The target is an acyl-coenzyme A thioesterase PaaI-like protein from Rhodobacterales.

Target sequence: MSSLPSDPKLVKRLTALMGMMPFGAALGVEVIAAADGTVTLEAPLTPPFEAPPGCFAASSVGALGDMAAMLSVTTKLPLTDAMSTMDFTIKMLGNSQGARLRAVGQAKQVGKNTCVGAADIFVQQNGEWIACGTLIATGRRTTLG

Starting minibinder sequence: MIIRINVDGKPVRMTANTAEQMRKALTYLGLIAEEYGDKMSDKERKQLERAKKRTRKELKKELAR

Co-folded model of the target and the binder:
């Protein structure tokens, strides 16, 4: 993770988008890196998003993964367009205890109306990023808003 | 608040209800103007400038609370 490709313009765009989304703001999502077709997000553990205490709830892991997957597709779209998630499947791999989550999203297919993104989600334990979940999502290409 | 503009005939909508959201919306409107300004009609550009002005006014109200 020490040499993540990142475009400052994409980070600025996605940070602005995340700041306008109430759930992203509530979860404390940070855009760590963004490049063509890939986005890295992180979020801290906070009480509303625990289950049990000390652990990220599965719904929190799914939320961060969904955002990373869809924002990775968004990097390939014009500023006027955004993604609306149609569905996602998450597989919890265990290891939900830790102070931070990281989701690494990758665009898989950018179609005219339908796009596919994927995300791998990690929790930080003892200074290492440990696999926590894996996700694939289908989204509808829409106008922003 | 709801922010509505048109960019090259395409409607774009944003919702901003907190000061932070309003700051982010202003950033995004600036990015749209920078990238799409040449493709926007005079009417669309005026609409965008009015949207920025209204958002700044609402931001000032939020910061005064």
């Amino acid at each position: 993770m020490s040499s993540l490709p990142s475009d400052p313009k994409l980070v600025k765009r996605l940070t602005a988008l995340m700041g306008m989304m109430p759930f992203g703001a509530a979860l404390g999502v940070e855009v760590i890196a963004a490049a063509d077709g890939t986005v890295t997000l992180e979020a801290p553990l906070t009480p509303p998003f625990e289950a049990p205490p000390g652990c990220f709830a599965a719904s929190s892991v799914g939320a961060l993964g969904d955002m990373a997957a869809m924002l990775s597709v968004t990097t390939k779209l014009p500023l006027t367009d955004a993604m609306s998630t149609m569905d996602f499947t998450i597989k919890m791999l265990g290891n939900s205890q830790g102070a931070r989550l990281r989701a690494v999203g990758q665009a898989k297919q950018v179609g005219k109306n339908t796009c596919v993104g994927a995300a791998d989600i990690f929790v930080q334990q003892n200074g290492e990023w440990i696999a926590c979940g894996t996700l694939i999502a289908t989204g509808r290409r829409t106008t922003l808003g | 608040m709801i922010i509505r503009i048109n960019v090259d005939g395409k409607p774009v909508r944003m919702t901003a209800n907190t000061a932070e959201q309003m700051r982010k919306a202003l950033t995004y409107l600036g990015l749209i103007a920078e990238e799409y300004g040449d493709k926007m009609s005079d009417k669309e550009r005026k609409q965008l400038e009015r949207a920025k002005k209204r958002t700044r006014k609402e931001l000032k109200k939020e910061l005064a609370r």

Every structure and outcome here reflects a computed prediction of the interface, not a laboratory measurement.

## Variant 1: E35K

The starting design is the first reference. Its E35, on the first helix, rests against target L79, and the replacement E35K reverses that residue's charge. This is predicted to make binding much weaker, so E35 stays. The variant cannot be placed reliably on the target, which leaves no new contacts to inspect. One possibility is that lysine is unwelcome near the target's positively charged K9, K12 and R13.

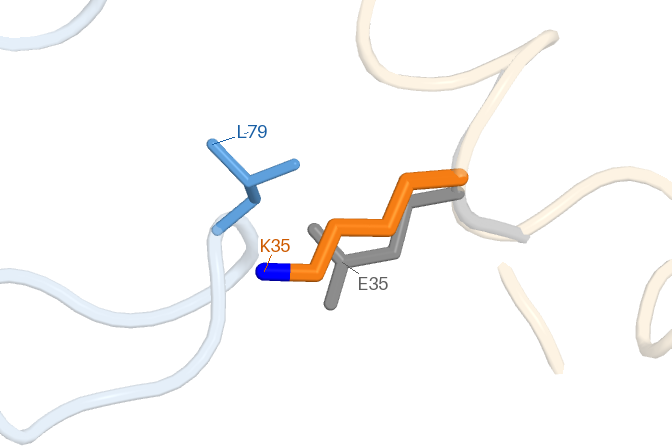
E35K is laid onto the reference pose beside target L79, with the old side chain in gray, the new one in orange and the target residue in blue. Here and below, any dashes link polar atoms that lie close in one sampled model; the text counts only contacts that most of the models share.

## Variant 2: Y28T

Y28T shrinks a helix residue that touches target R13, A16, L17, M20, L79 and L144, and hydrogen-bonds to target R13 and the L79 backbone. In the prediction, the variant falls far short of the reference, with no dependable binding position. Threonine keeps a hydroxyl group, but it probably can neither reach those partners nor fill the space left by the ring.

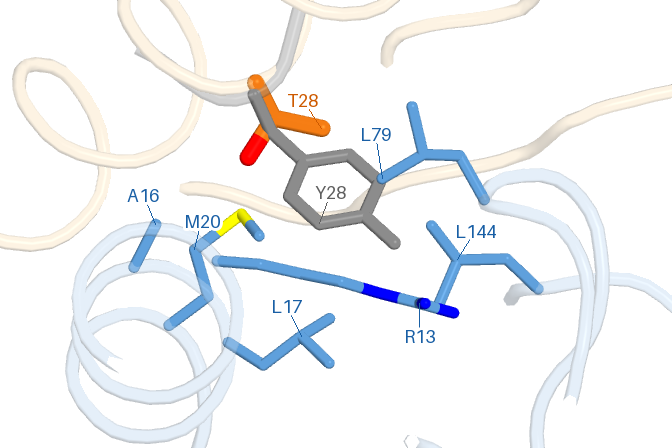
Y28T is shown on the reference pose among target R13, A16, L17, M20, L79 and L144.

## Variant 3: K24H

Binder K24, one helical turn before Y28, lies against target A16 and G19. The K24H change seems to help predicted binding greatly, and this variant becomes the reference.

Histidine keeps both contacts and adds target T15, while binder Y36 loses its hydrogen bond to the backbone of target L79. The added contact need not be the cause of the gain. Removing a long, positively charged side chain may matter more, since the facing target helix already carries several positive charges.

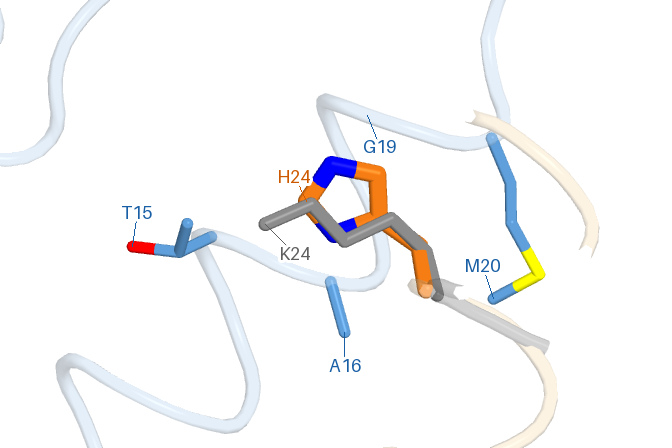
K24H appears with target T15, A16, G19 and M20.

## Variant 4: V7K

V7K puts a long, charged side chain on the binder's first strand, where valine touches target T80. The prediction places it far below the reference and finds no convincing arrangement of the complex. Valine suits strands and packs compactly, so lysine may disturb either this contact or the binder's own fold.

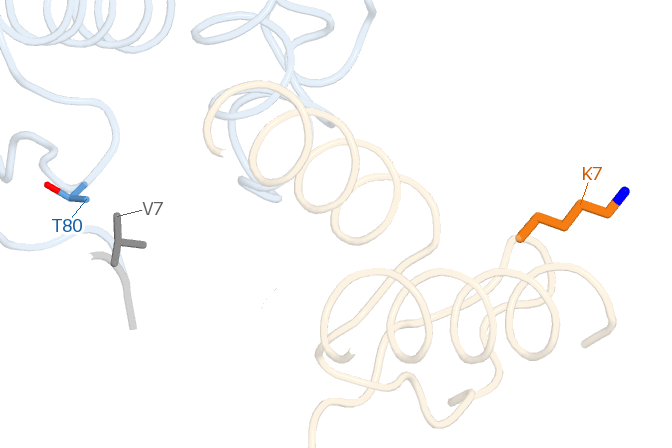
V7K is overlaid on the reference pose next to target T80.

## Variant 5: M14V

On the second strand, binder M14 reaches both M20 and L144 of the target. M14V is expected to make binding much weaker.

Valine retains only the contact with target M20. Binder Y36 regains its hydrogen bond, but the second strand loosens: K10 stops packing against target T80, V12 leaves target L144, and binder R13 loses a hydrogen bond to the backbone of target G145. Methionine's reach likely helps hold this strand against the target's tail.

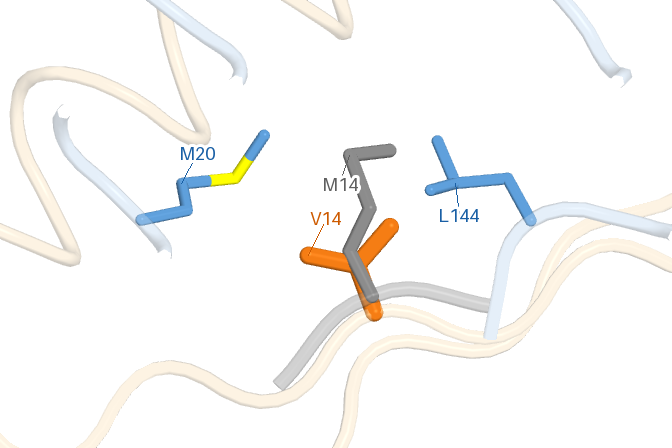
M14V is shown with target M20 and L144.

## Variant 6: E34T

In the reference, binder E34 forms a salt bridge from the helix to target K9. The replacement E34T makes it short and neutral. The variant is predicted to underperform the reference by a wide margin. The binder adopts a different pose, with T34 against target K12 and A16, which suggests that the salt bridge helps set where the helix lies.

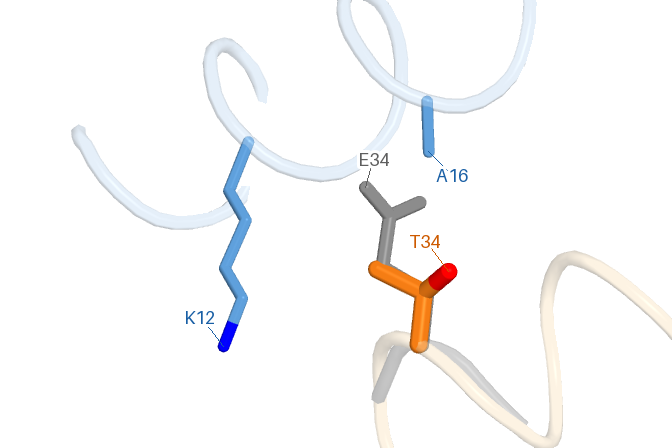
E34T appears with target K12 and A16, with the reference binder laid onto the variant's pose.

## Variant 7: L31I

Binder L31 extends from the helix to target K12 and R13, and L31I keeps its size while moving the branch closer to the backbone. The change seems to hurt modelled binding badly.

Isoleucine touches the same residues, and the losses appear farther away. Binder V7 leaves target T80, and binder K10 loses its hydrogen bond to T80 and its salt bridge with target D81. The altered branching may change how the helix and strands sit together.

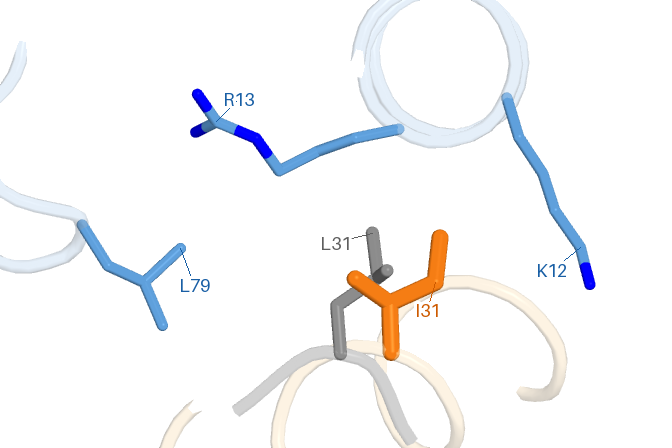
L31I is drawn with target K12, R13 and L79.

## Variant 8: E35D

E35D keeps the negative charge of the residue touching target L79 but shortens it by one carbon. The computed ranking puts it far below the reference.

Aspartate still touches L79 and gains a salt bridge with target K9. Binder L31 also reaches K9, and binder Y36 recovers its hydrogen bond, but binder Y28 loses its bond to target R13. That loss may outweigh the gains, though the contacts do not settle the matter. Negative charge alone appears insufficient here.

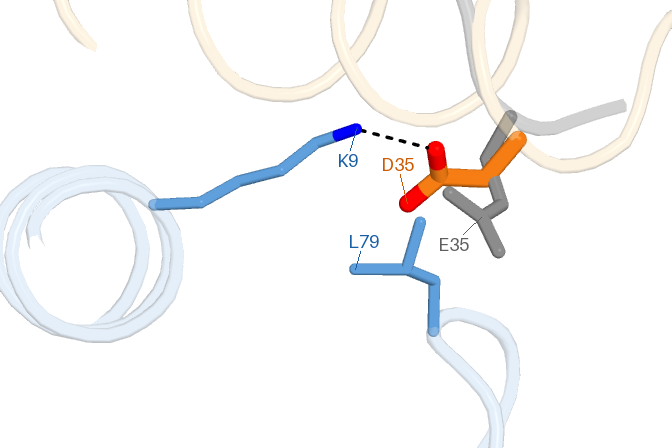
E35D is shown with target K9 and L79.

## Variant 9: V12M

Binder V12, on the second strand, sits against target T80 and L144. V12M is predicted to make binding weaker. Methionine keeps both contacts, while binder H24 slips away from target T15. This distant change is not a clear explanation. A flexible side chain may simply support the strand less well than compact, branched valine.

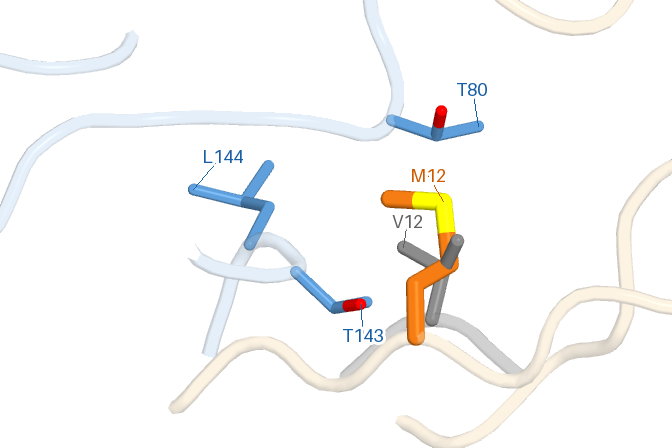
V12M appears beside target T80, T143 and L144.

## Variant 10: V12W

V12W swaps the same valine, next to target T80 and L144, for a bulky aromatic residue. Its predicted standing is far behind the reference.

Tryptophan still touches both partners, but the binder shifts. Its H24 and T27 pick up contacts with target M20, while its V7 and K10 lose their hold on target T80. The ring probably needs more room than the site offers and pushes the strands out of place.

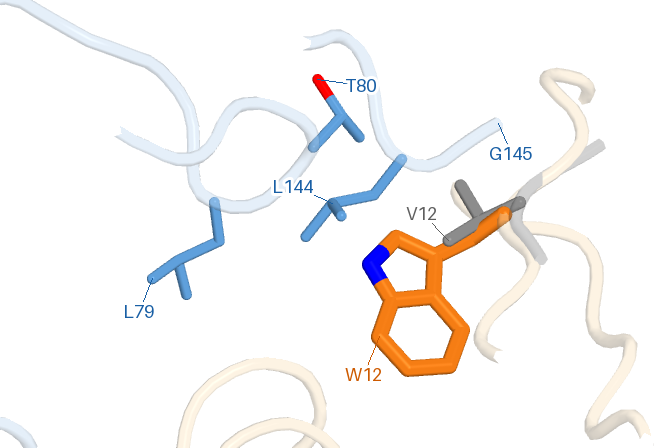
V12W is shown with target L79, T80, L144 and G145, with the reference binder laid onto the variant's pose.

## Variant 11: Q21Y

Near the start of the helix, binder Q21 touches target M20. The Q21Y change seems to hurt considerably in the prediction, which yields no trustworthy pose. Aromatic rings often pack well with methionine, but a rigid tyrosine may not fit where the slimmer glutamine can bend.

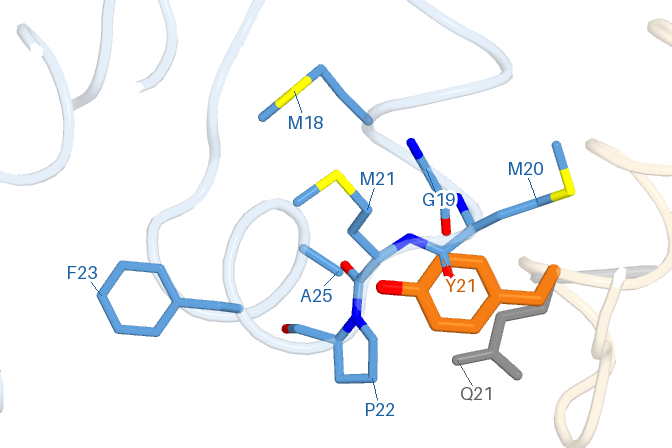
Q21Y is laid onto the reference pose near target G19, M20, P22 and their neighbours.

## Variant 12: T27Q

T27Q lengthens a polar helix residue that contacts target K12 and A16. The prediction places it about level with the reference, so T27 is retained. Glutamine keeps both contacts and adds a hydrogen bond to the backbone of target K12. That bond may only repay the cost of ordering a flexible side chain and taking it away from water.

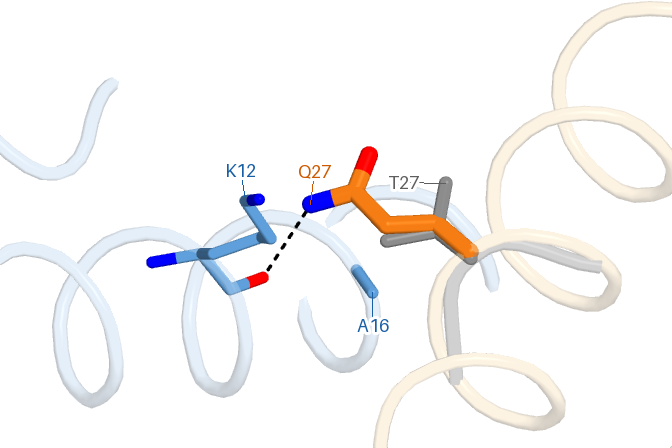
T27Q is drawn with target K12 and A16.

## Variant 13: Y36K

At the far end of the helix, binder Y36 leans on target L79. Y36K is expected to make binding much weaker, and the binder's placement becomes uncertain. The reference already lacks this tyrosine's original hydrogen bond, so the likelier causes are the loss of the ring's packing surface and the added positive charge.

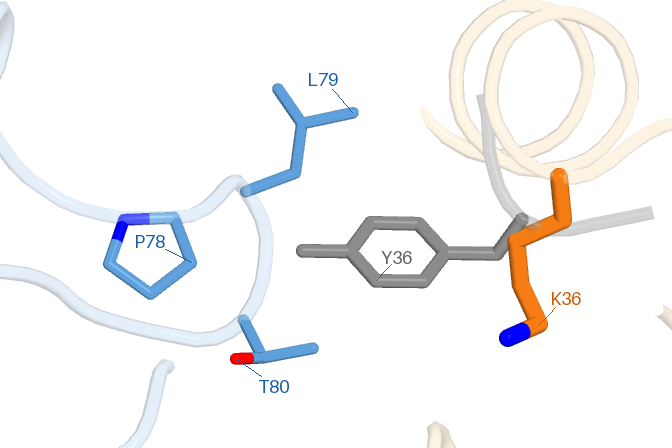
Y36K is overlaid on the reference pose with target P78, L79 and T80.

## Variant 14: M14T

M14T puts a short, polar residue in place of the methionine spanning target M20 and L144. As modelled, it greatly underperforms the reference and has no well-defined pose. Threonine resembles valine in shape, so both replacements at this position point to a need for a longer nonpolar side chain.

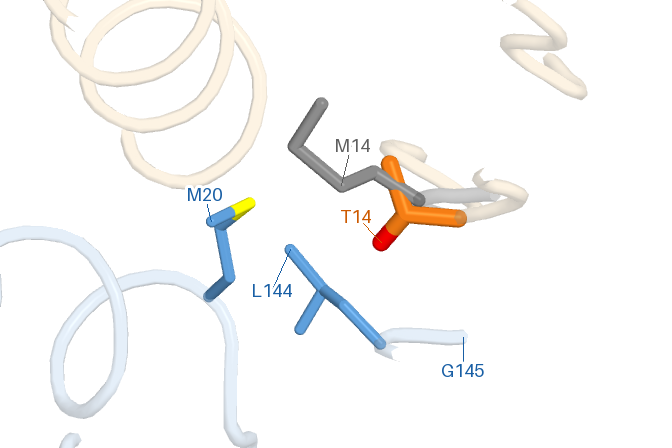
M14T appears on the reference pose with target M20, L144 and G145.

## Variant 15: E35I

E35I offers target L79 a hydrophobic neighbour in place of the glutamate that touches it. The change seems to hurt predicted binding severely, and no reliable complex emerges. Together with the lysine and aspartate results, this suggests that glutamate's length and charge both matter. Isoleucine is also less favorable in a helix.

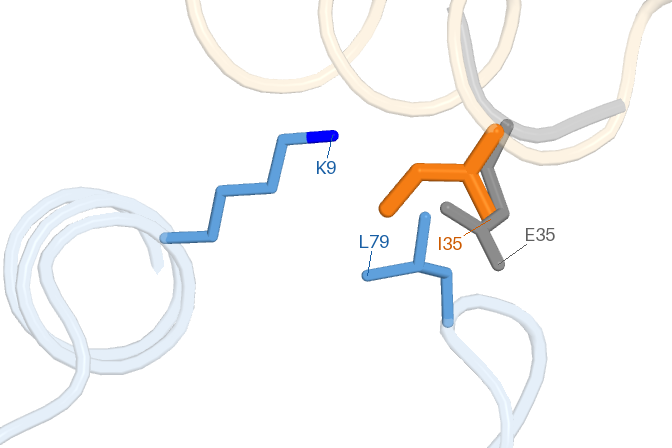
E35I is laid onto the reference pose near target K9 and L79.

## Variant 16: H24D

Binder H24 contacts target T15, A16 and G19, and H24D makes it smaller and negatively charged. The computed ranking is about even with the reference, which keeps H24.

Aspartate touches only A16 and G19, just as the original lysine does. The contact with target T15 therefore looks dispensable, supporting the idea that the earlier gain comes mainly from removing lysine.

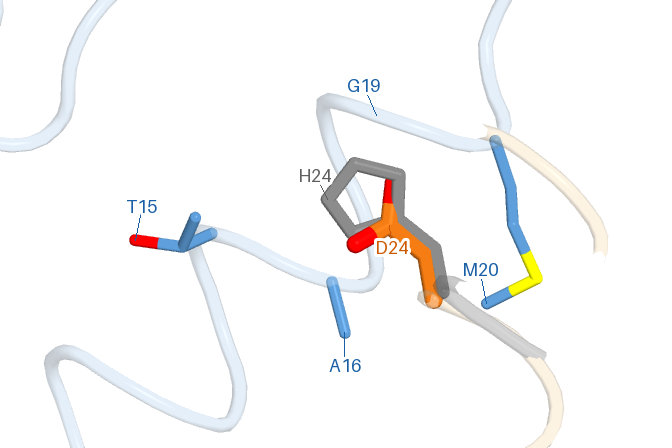
H24D is shown with target T15, A16, G19 and M20.

## Variant 17: Y28I

Y28I removes the ring and hydroxyl group that link the target helix, from R13 to M20, with target L79 and L144. It is predicted to make binding much weaker.

The binder shifts, and isoleucine touches only target L79, T80 and L144. New contacts form, including a backbone hydrogen bond between binder T15 and target L144, but binder V7 and K10 let go of target T80. Like threonine, isoleucine seems unable to span the site as tyrosine does.

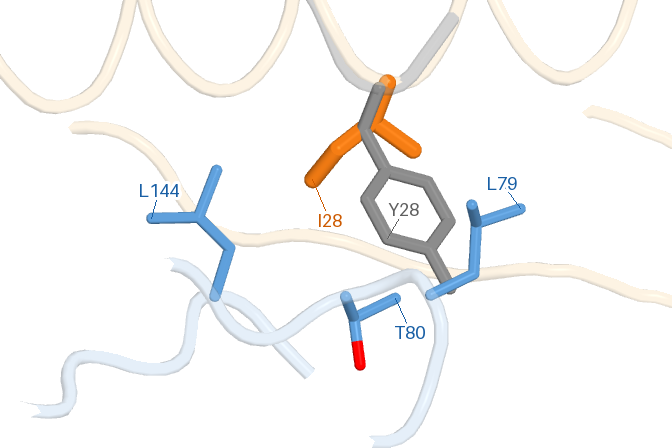
Y28I appears with target L79, T80 and L144, with the reference binder laid onto the variant's pose.

## Variant 18: A25K

Binder A25 is a small helix residue that meets target M20 in the reference. With A25K, the design trails far behind in the prediction and cannot be positioned with confidence. A long, charged side chain probably crowds a nonpolar spot that suits alanine's methyl group.

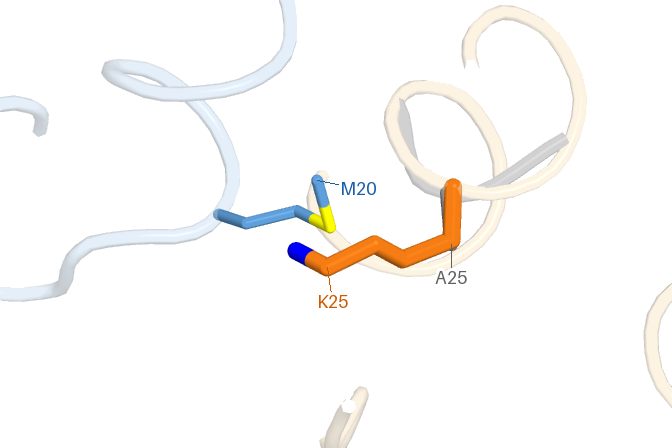
A25K is overlaid on the reference pose beside target M20.

## Variant 19: T27D

T27D introduces a negative charge where the binder's threonine touches target K12 and A16. The change seems to help predicted binding, and the variant becomes the reference.

Aspartate keeps the K12 contact and gives up A16. No salt bridge appears, so the contacts alone do not explain the gain. Since neutral glutamine makes little difference here, a general attraction to the positive charges around target K12 is a plausible reason.

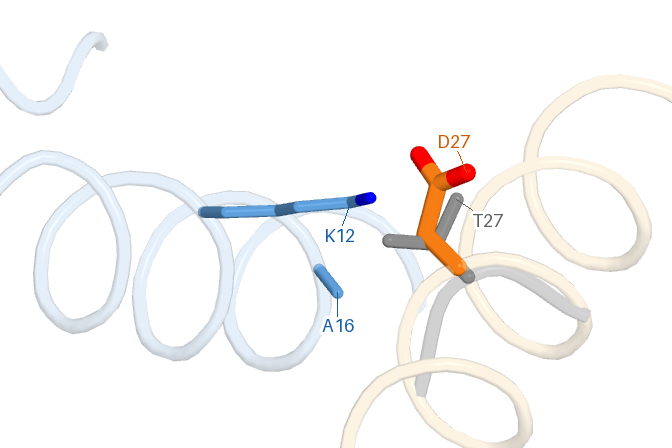
T27D is drawn with target K12 and A16.

## The resulting design

The best design carries K24H and T27D. It is predicted to bind far better than the starting design, and its interface is modelled with confidence.

Final sequence: MIIRINVDGKPVRMTANTAEQMRHALDYLGLIAEEYGDKMSDKERKQLERAKKRTRKELKKELAR

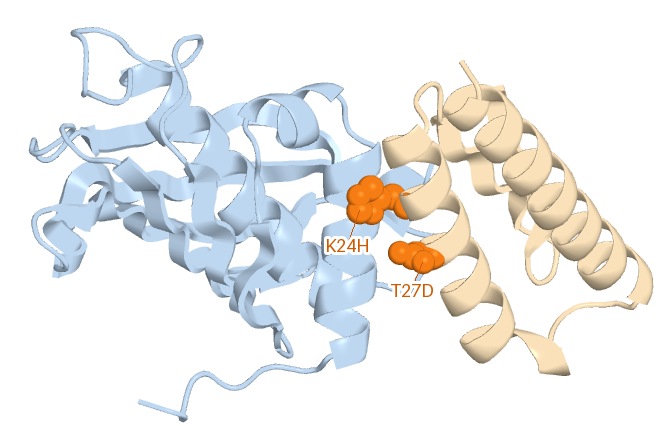
The whole final complex shows the target in pale blue and the binder in pale orange, with the K24H and T27D side chains as orange spheres.

## What this target wants from a binder

The predictions favor a binder helix centred on Y28, whose ring and hydroxyl group connect the target helix with target L79 and L144. Around it, they prefer glutamine at 21 and a small alanine at 25 beside target M20, leucine at 31 against target K12 and R13, and tyrosine at 36 against target L79.

Near the target's positively charged helix, they favor histidine or aspartate over lysine at binder position 24, aspartate at 27, and glutamate at 34 to pair with target K9. Position 35 also does best with glutamate, for which even aspartate is a poor substitute.

On the binder's strands, the favored pattern is compact valines at 7 and 12 and a long methionine at 14. Binder K10 engages target T80 and D81, and the backbone of binder R13 pairs with target L144 and G145, although no variant tests either residue directly.

The predictions argue against lysine at binder positions 7, 24, 25, 35 and 36, extra bulk at 12 and 21, and smaller side chains at 14 and 28. They favor tuning the charge at 24 and 27 while preserving the existing packing, because a new contact often fails to make up for one disturbed elsewhere.